# Minibinder mutants against a lumazine-binding domain protein

The target was a lumazine-binding domain protein from Mycobacteriaceae.

Target sequence: MGKISSCLTAFTAIALMGGSFTAPAGAEPAPADLAGASEAVQTYISATNNVDVRLMRATVCGRLAAATSAGTDEQVRQVMQSQRDLIGLAHLEVLHPVELGSPPGQVDLLAQLTSEHHPQDPGGNGINLVYHTEKVNGSWKVCQARNEGHLDEP

Starting binder sequence: MTREEVKEDLAEMKRELENPSISALVVDEYDQDVNFDEHLYKDDPELMAILAELREIIERLQREFAAAQ

Structure prediction before any mutation:
């Protein structure tokens, strides 16, 4: 019975949710939601690489929107430019959703960030980030970026 | 986001910056975060003091990473 095999896979995914042991039975995000969230995160990286303040403000929500709304366009541009100069071009590889059973319209994505100007690790290993994304008025936006180093684990 | 939630986020950033295994890329990402927060919370003396402490730590780490190059 093929249906039983699929059910076992879903159970295994639920068992791997380490952050909350009361989380509901996990379903992966719908393909369209995963695609929208992934595009939002890539757009966010593109805005940082191009120092594009308008695109940045259009692609963020929540904490990130508060942070990027606090200054004038030029103040925000200067912070973004300083970062671009500091780390160089960034590259983001979206790996997979982190939590199963997220509410509709929310996706947390595990991703790996690398950049041109970080020679500290010759292997080019990036840092692991979790991006919290939400669908806001029909558009997916990046609301928070959380470094996995926050938890003392890569 | 509440003021207390902001303080907790900054406290977590400080704990990560104190981790001897912290990545140079993470430190540079936090440089940007502090820059934005200094604009956002410019009228809050307590948060600005916390941000000043974080900036000192970040700048020290950046010098250490540069010297190790």

Every structure and outcome here was predicted, and none rests on a binding measurement.

1. The binder mutations Tyr30→Glu and Gln69→Met came out far behind the starting design, the initial baseline, in the prediction. Tyr30, in helix 2, had grazed the target's Asn147 and His150, while the C-terminal Gln69 had no lasting contact. The mutant could not be placed reliably on the target. Trading an aromatic ring for a charge near the interface may have been costly, but such light contacts do not explain so large a loss.

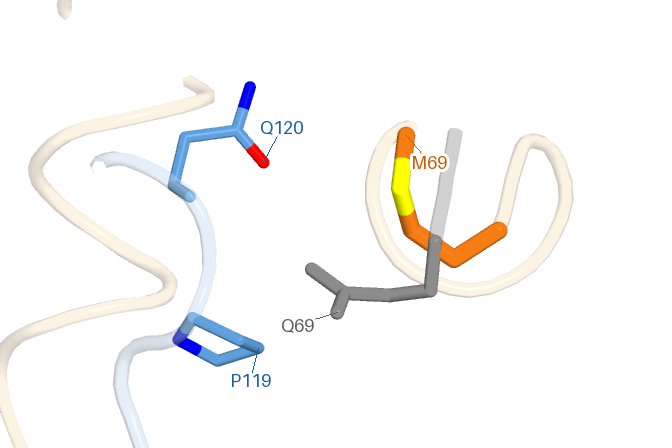
Gln69→Met overlaid on the baseline pose, with the old side chain gray, the new one orange, and target Pro119 and Gln120 blue. Throughout, dashed lines are the polar contacts of just the one model drawn; only those that persist from model to model count as bonds in the text.

2. Met1→Glu with Asn35→Tyr also fell far behind. The N-terminal Met1 had rested against the target's Arg63, and Asn35 in helix 2 against its Val79. Although glutamate can pair with arginine, no dependable binding mode emerged. The loss of methionine's nonpolar chain or crowding by the tyrosine could have been responsible.

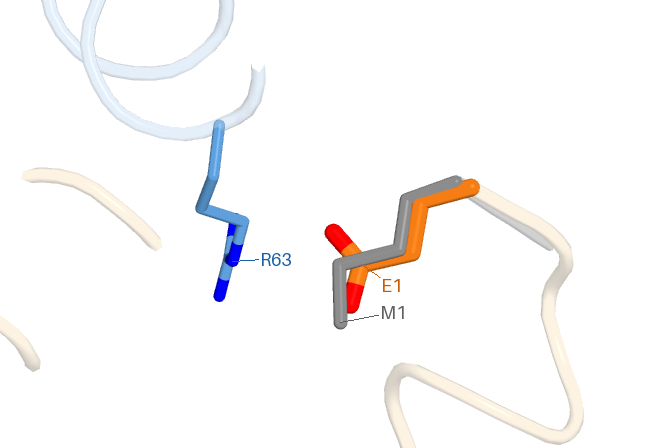
Met1→Glu beside target Arg63, with the mutant laid onto the baseline pose.

3. Leu25→Val and Val26→Tyr put the design far behind in the prediction. In helix 2, Leu25 had nestled among the target's Ile87, Leu113, His118 and Ile127, with Val26 also against Ile127. The mutant's position on the target was uncertain. Shortening one side chain while enlarging its neighbor plausibly spoiled the fit to this largely hydrophobic patch.

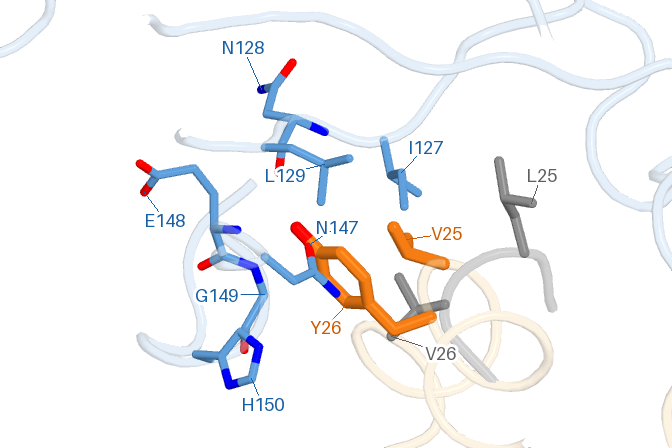
Leu25→Val and Val26→Tyr overlaid on the baseline pose, near target Ile127, Leu129 and Asn147.

4. The mutant with Asp28→Arg and Asp37→Glu finished far behind the baseline. Asp28 had hydrogen-bonded to the target's His118 and, through its backbone, to Gln83, while lying against Leu86 and Ile87. Further along helix 2, Asp37 had formed a salt bridge with target Arg63. No convincing complex was predicted. Arginine reverses the charge and adds bulk, and even glutamate can misalign a salt bridge, so either mutation could have contributed.

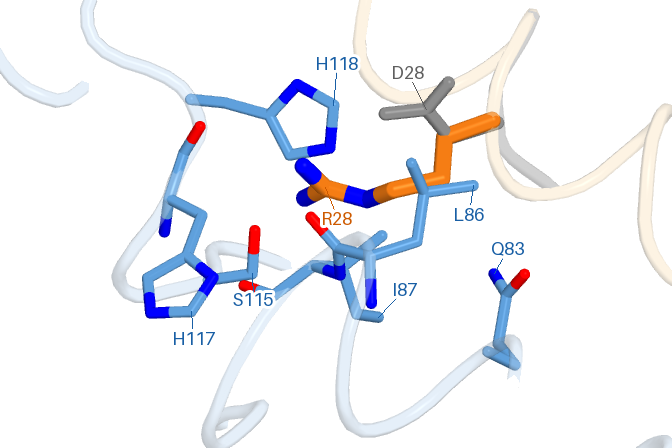
Asp28→Arg superimposed on the baseline pose, with target Gln83, Leu86, Ile87 and His118.

5. With Met1→Gln and Leu40→Lys, the design again came out far behind. Leu40, late in helix 2, had covered the target's Ala66 and Ala70, and Met1 had met its Arg63. The mutant had no well-defined placement. Alanine side chains offer nothing to offset a charge, so lysine probably suited this surface poorly, though its effect was not separated from that of Gln1.

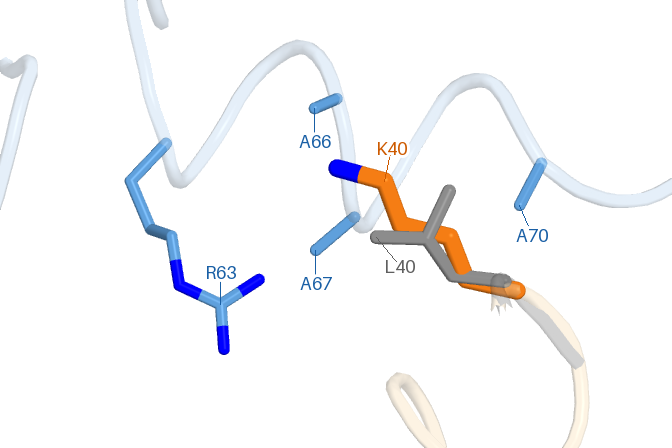
Leu40→Lys laid onto the baseline pose, with target Arg63, Ala66, Ala67 and Ala70.

6. Tyr30→Gln plus Phe65→Pro landed far behind in the prediction. Tyr30 had only brushed the target, and Phe65 in helix 3 had made no persistent contact, so the interface says little about why the mutant lacked a reliable pose. Proline has no backbone amide hydrogen to donate within a helix and may have disturbed the binder's own fold.

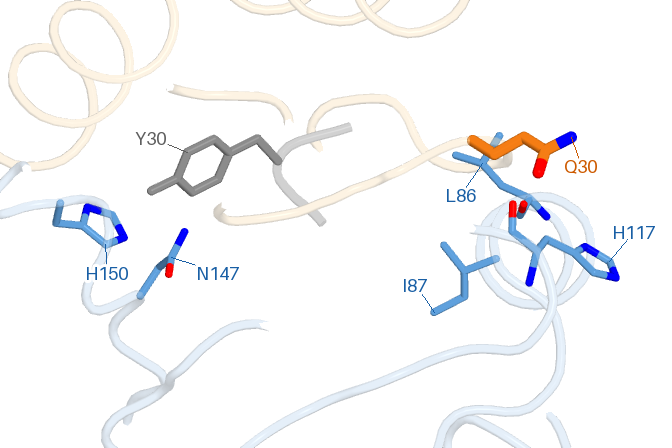
Tyr30→Gln overlaid on the baseline pose, with target His117, Asn147 and His150.

7. Phe36→Gly and Gln69→Arg left the design far behind the baseline. The ring of Phe36 had reached from helix 2 to the target's Ala67, Thr68, Val76 and Val79, whereas Gln69 had no regular partner. The mutant could not be positioned with any certainty. Glycine removes that nonpolar surface and also weakens helices, which makes it the likelier cause, although it was not tested alone.

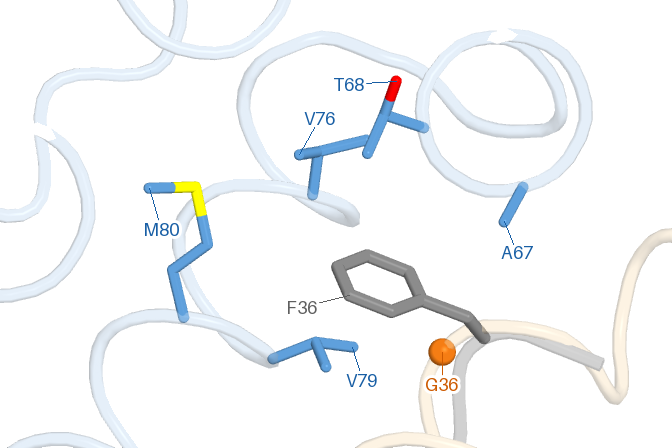
Phe36→Gly superimposed on the baseline pose, among target Ala67, Thr68, Val76 and Val79.

8. Glu16→Asn with Phe65→Thr came out behind by a wide margin. Glu16, in helix 1, had leaned on the target's His150 and hydrogen-bonded to it. No trustworthy arrangement was predicted for the mutant. The shorter asparagine might not have reached the target, and threonine, a poor helix former, might have unsettled helix 3.

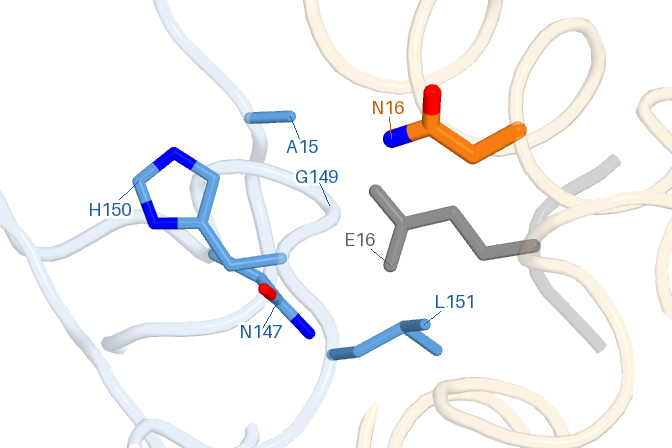
Glu16→Asn with target Asn147, Gly149, His150 and Leu151.

9. Together, Glu12→Asn, Glu16→Tyr, Leu25→Phe and Tyr30→Ala fell far behind in the prediction. Both helix 1 glutamates had contacted the target's His150, which Tyr30 also skimmed, and Leu25 had occupied the patch around target Ile87 and Ile127. The resulting complex was too uncertain to interpret. Phenylalanine may have been too large for leucine's place, but the surroundings of His150 were changed at the same time.

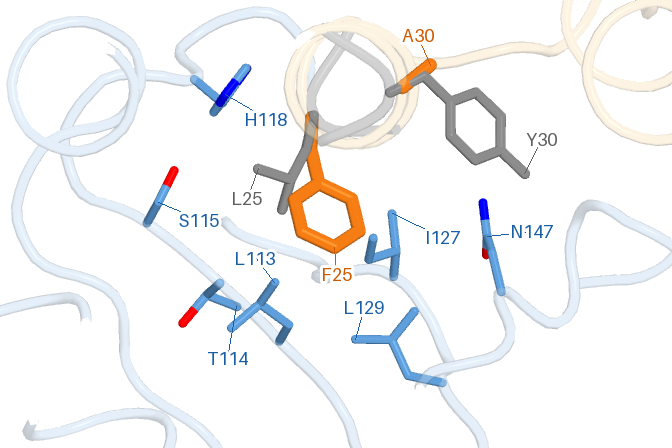
Leu25→Phe and Tyr30→Ala laid onto the baseline pose, with target Leu113, His118, Ile127 and Asn147.

10. Together, Glu16→Lys, Val26→Gln, Glu29→Val and Tyr30→Phe came out far ahead in the prediction and became the new baseline. The binder shifted on the target. Where Glu16 had bonded to target His150, Lys16 formed a salt bridge with Glu148 and a hydrogen bond to the backbone of Asn147. In helix 2, Gln26 kept the contact with target Ile127, added Gly149, and bonded through its own backbone to Asn147. Val29 lay against target Ile127, replacing Glu29's hydrogen bond to Gln83 and contact with Leu113. Phe30 settled against target Asn147, which the tyrosine had only grazed. A complementary charge at position 16 and the removal of a carboxylate from hydrophobic surroundings at position 29 are both plausible reasons, but the gain belongs to the set.

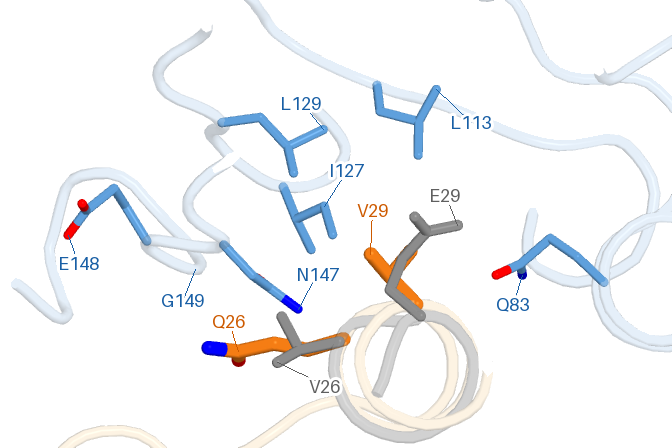
Glu29→Val and Val26→Gln with target Gln83, Leu113, Ile127, Asn147 and Gly149.

11. Ala24→Ser, Leu25→Phe, Asp28→Ala and Asp31→Thr, all in helix 2, ended far behind the new baseline. Ser24 brushed target His118 as alanine had, and Phe25 kept leucine's partners while adding target Ser115. Ala28, however, lost the hydrogen bond to target His118 and the contact with Ile87, and Thr31 only skimmed target Leu86, where Asp31 had rested. Elsewhere, binder Asn19 gained a contact with target Leu151, but Lys16 lost its salt bridge. The missing polar interactions may have outweighed the extra packing.

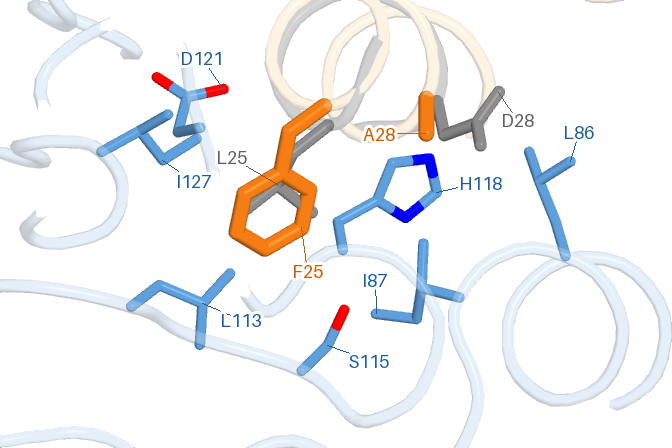
Leu25→Phe and Asp28→Ala with target Leu86, Ile87, Ser115, His118 and Ile127.

12. Lys16→Arg with Phe36→Leu came out behind in the prediction. Arg16 kept the hydrogen bond to the backbone of target Asn147 but, despite its positive charge, not the salt bridge with Glu148. Leu36 reached only target Ala67, whereas the ring had also covered Thr68 and Val79. The binder's Gln26 and Asp28 lost their backbone hydrogen bonds too, and Gln26 parted from target Gly149. Both mutations were conservative, which suggests that shape and reach mattered as well as chemical class.

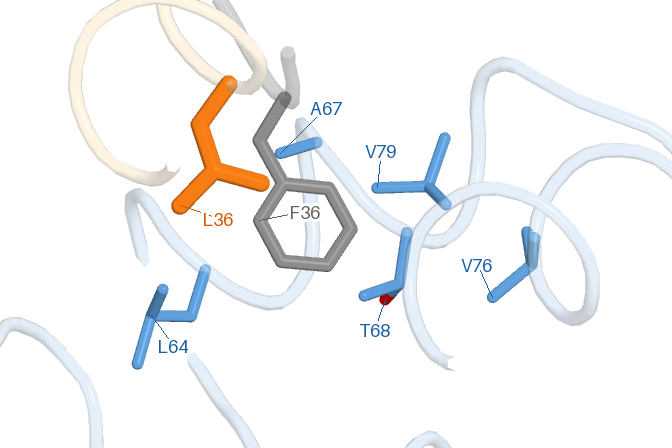
Phe36→Leu with target Ala67, Thr68, Val76 and Val79.

13. Val29→Ser, Phe36→Ile, Asp37→Thr and Tyr41→Asp dropped the design far behind. Along helix 2, Val29 had met target Ile127, Phe36 the patch around Ala67, and Asp37 and, lightly, Tyr41 the side of the interface at Arg63. No credible binding mode remained. The set reduced nonpolar surface at separate patches and removed the aspartate of a salt bridge, probably weakening much of the helix's predicted hold.

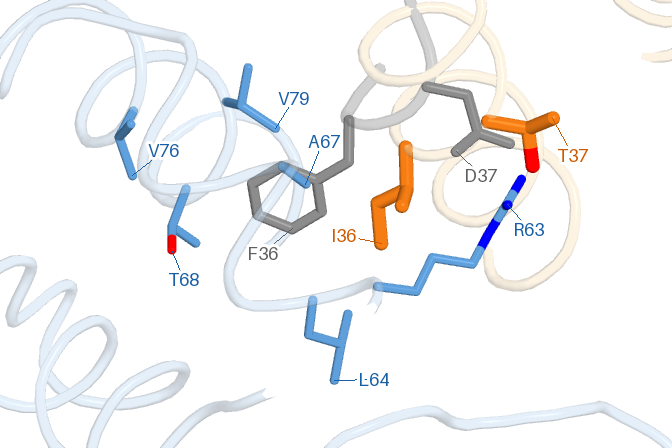
Phe36→Ile and Asp37→Thr with target Arg63, Ala67, Thr68 and Val79.

14. The helix 2 mutant carrying Gln26→Thr, Val29→His, Gln32→Ser and Asp33→His was likewise far behind in the prediction. Gln26 and Val29 had shared target Ile127, Gln32 had lain against target Gln83, and Asp33 had no consistent partner. The mutant's placement was unreliable. Histidine may have been too bulky and polar beside Ile127, while threonine and serine have less reach than the glutamines they replaced.

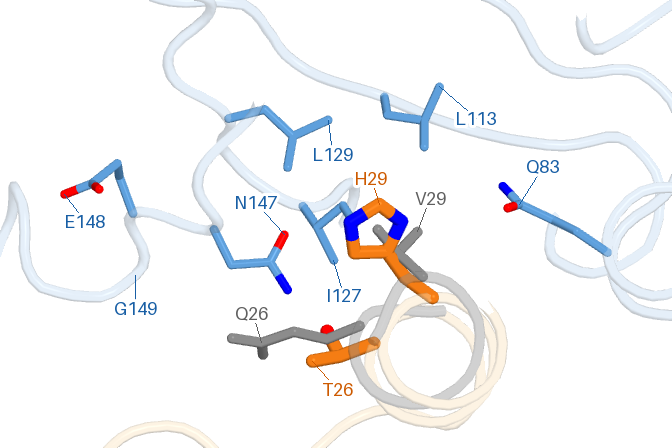
Val29→His and Gln26→Thr with target Leu113, Ile127, Asn147 and Gly149.

15. Gln26→Tyr and Asp37→Gln finished behind the baseline. Tyr26 contacted the target's Ile127, Asn147 and Leu151 and hydrogen-bonded to the backbone of Asn128, but gave up the Gly149 contact and the backbone bond to Asn147. Gln37 held target Arg63 by a hydrogen bond in place of a salt bridge. Losing that charge pairing could explain the result, so the tyrosine's own effect remained unclear.

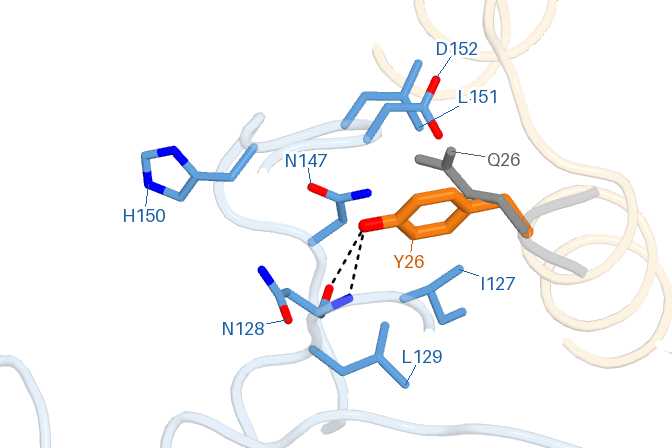
Gln26→Tyr with target Ile127, Asn128, Asn147 and Leu151.

16. With Ser23→Asp, Asp33→Asn, Tyr41→Phe and Gln62→Met, the design came out behind in the prediction. Asp23, in the loop before helix 2, kept a faint contact with target Ile127 but lost the one with His150. Asn33 newly grazed target Ala145, and Phe41 skimmed target Arg63 as tyrosine had. Met62 in helix 3 sat more closely against target Leu86 than glutamine had, and Gln26 added packing against target Asn147. These modest changes do not account for the setback.

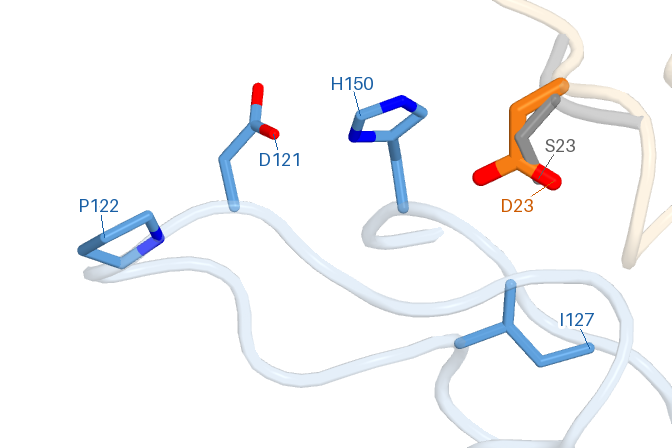
Ser23→Asp with target Asp121, Pro122, Ile127 and His150.

17. Gln32→Phe and His39→Leu came out ahead in the prediction, and both were carried into the baseline. Gln32 had met only target Gln83, whereas Phe32 also spread over Thr48, Val79 and Met80. Two turns along helix 2, Leu39 kept histidine's contact with target Gln75 and added Val79. The binder's Lys42 gained a hydrogen bond to the backbone of target Ala70, while Asp28 lost its backbone bond to Gln83. Burying more nonpolar surface around Val79 and Met80 is a likely reason for the gain, though neither mutation was tried alone.

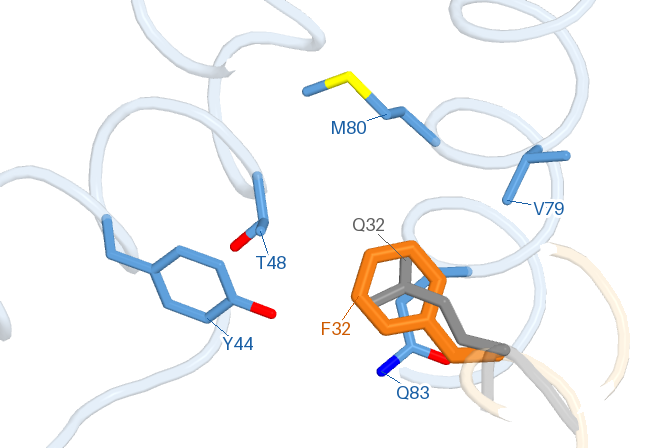
Gln32→Phe with target Tyr44, Thr48, Val79, Met80 and Gln83.

18. Asp28→Ala with Phe30→Tyr fell far behind that baseline. The binder adopted a different pose. Ala28 made no lasting contact, whereas aspartate had lain against the target's Leu86 and Ile87 and hydrogen-bonded to His118. Tyr30 left target Asn147 for Leu113, Ser115 and Ile127, hydrogen-bonding to both the side chain and backbone of Ser115. Losing the aspartate may have released the earlier pose, or the added hydroxyl may have favored a poorer one.

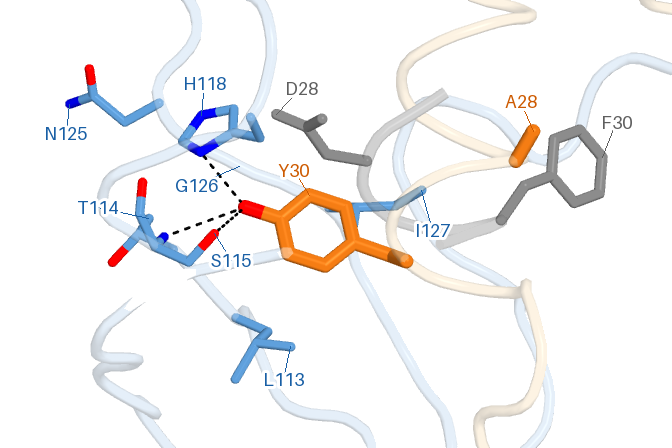
Phe30→Tyr and Asp28→Ala, with the old binder laid onto the new pose, near target Leu113, Ser115, His118 and Ile127.

The best design overall was mutant 17, which came out far ahead of the start and had a confidently predicted interface. It carried Glu16→Lys, Val26→Gln, Glu29→Val, Tyr30→Phe, Gln32→Phe and His39→Leu.

Final binder sequence: MTREEVKEDLAEMKRKLENPSISALQVDVFDFDVNFDELLYKDDPELMAILAELREIIERLQREFAAAQ

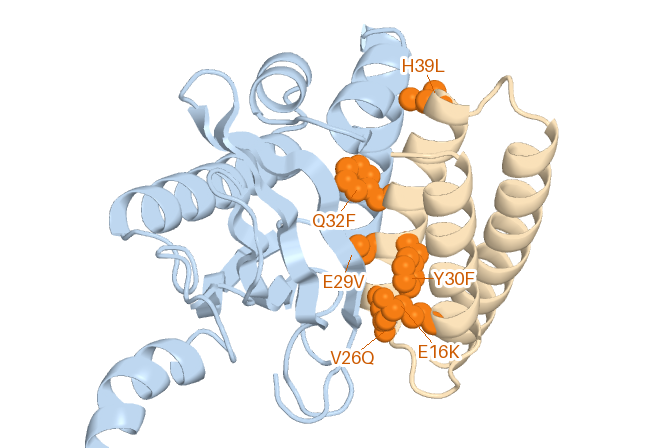
The whole final complex, with the target pale blue, the binder pale orange, and side chains that differ from the start as orange spheres.

Against this target, the predictions favored a binder whose helix 2 presented a largely nonpolar face. At one end, Leu25 met the target's Ile87, His118 and Ile127, the small hydrophobic Val29 met Ile127 and Asn147, and Phe30 lay against Asn147. Further along, the rings of Phe32 and Phe36 covered the target's helical surface around Ala67, Val79 and Met80. The binder's Leu39 and Leu40 extended that face to target Gln75 and Ala66.

Around this core, the predictions favored matched polar partners: Lys16 for target Glu148, Gln26 beside target Asn147 and Gly149, Asp28 for target His118, and Asp37 for target Arg63. In the final model, the binder's Asp9 also formed salt bridges with the target's Arg63 and Arg146.

The predictions disfavored mutants that shrank Phe36, resized Leu25, replaced Asp28 or Asp37, put polar side chains at binder positions 29 or 40, or placed poor helix formers at position 65. Added contacts were no guarantee of a gain. Because every mutant combined mutations, these preferences for individual positions remain inferences.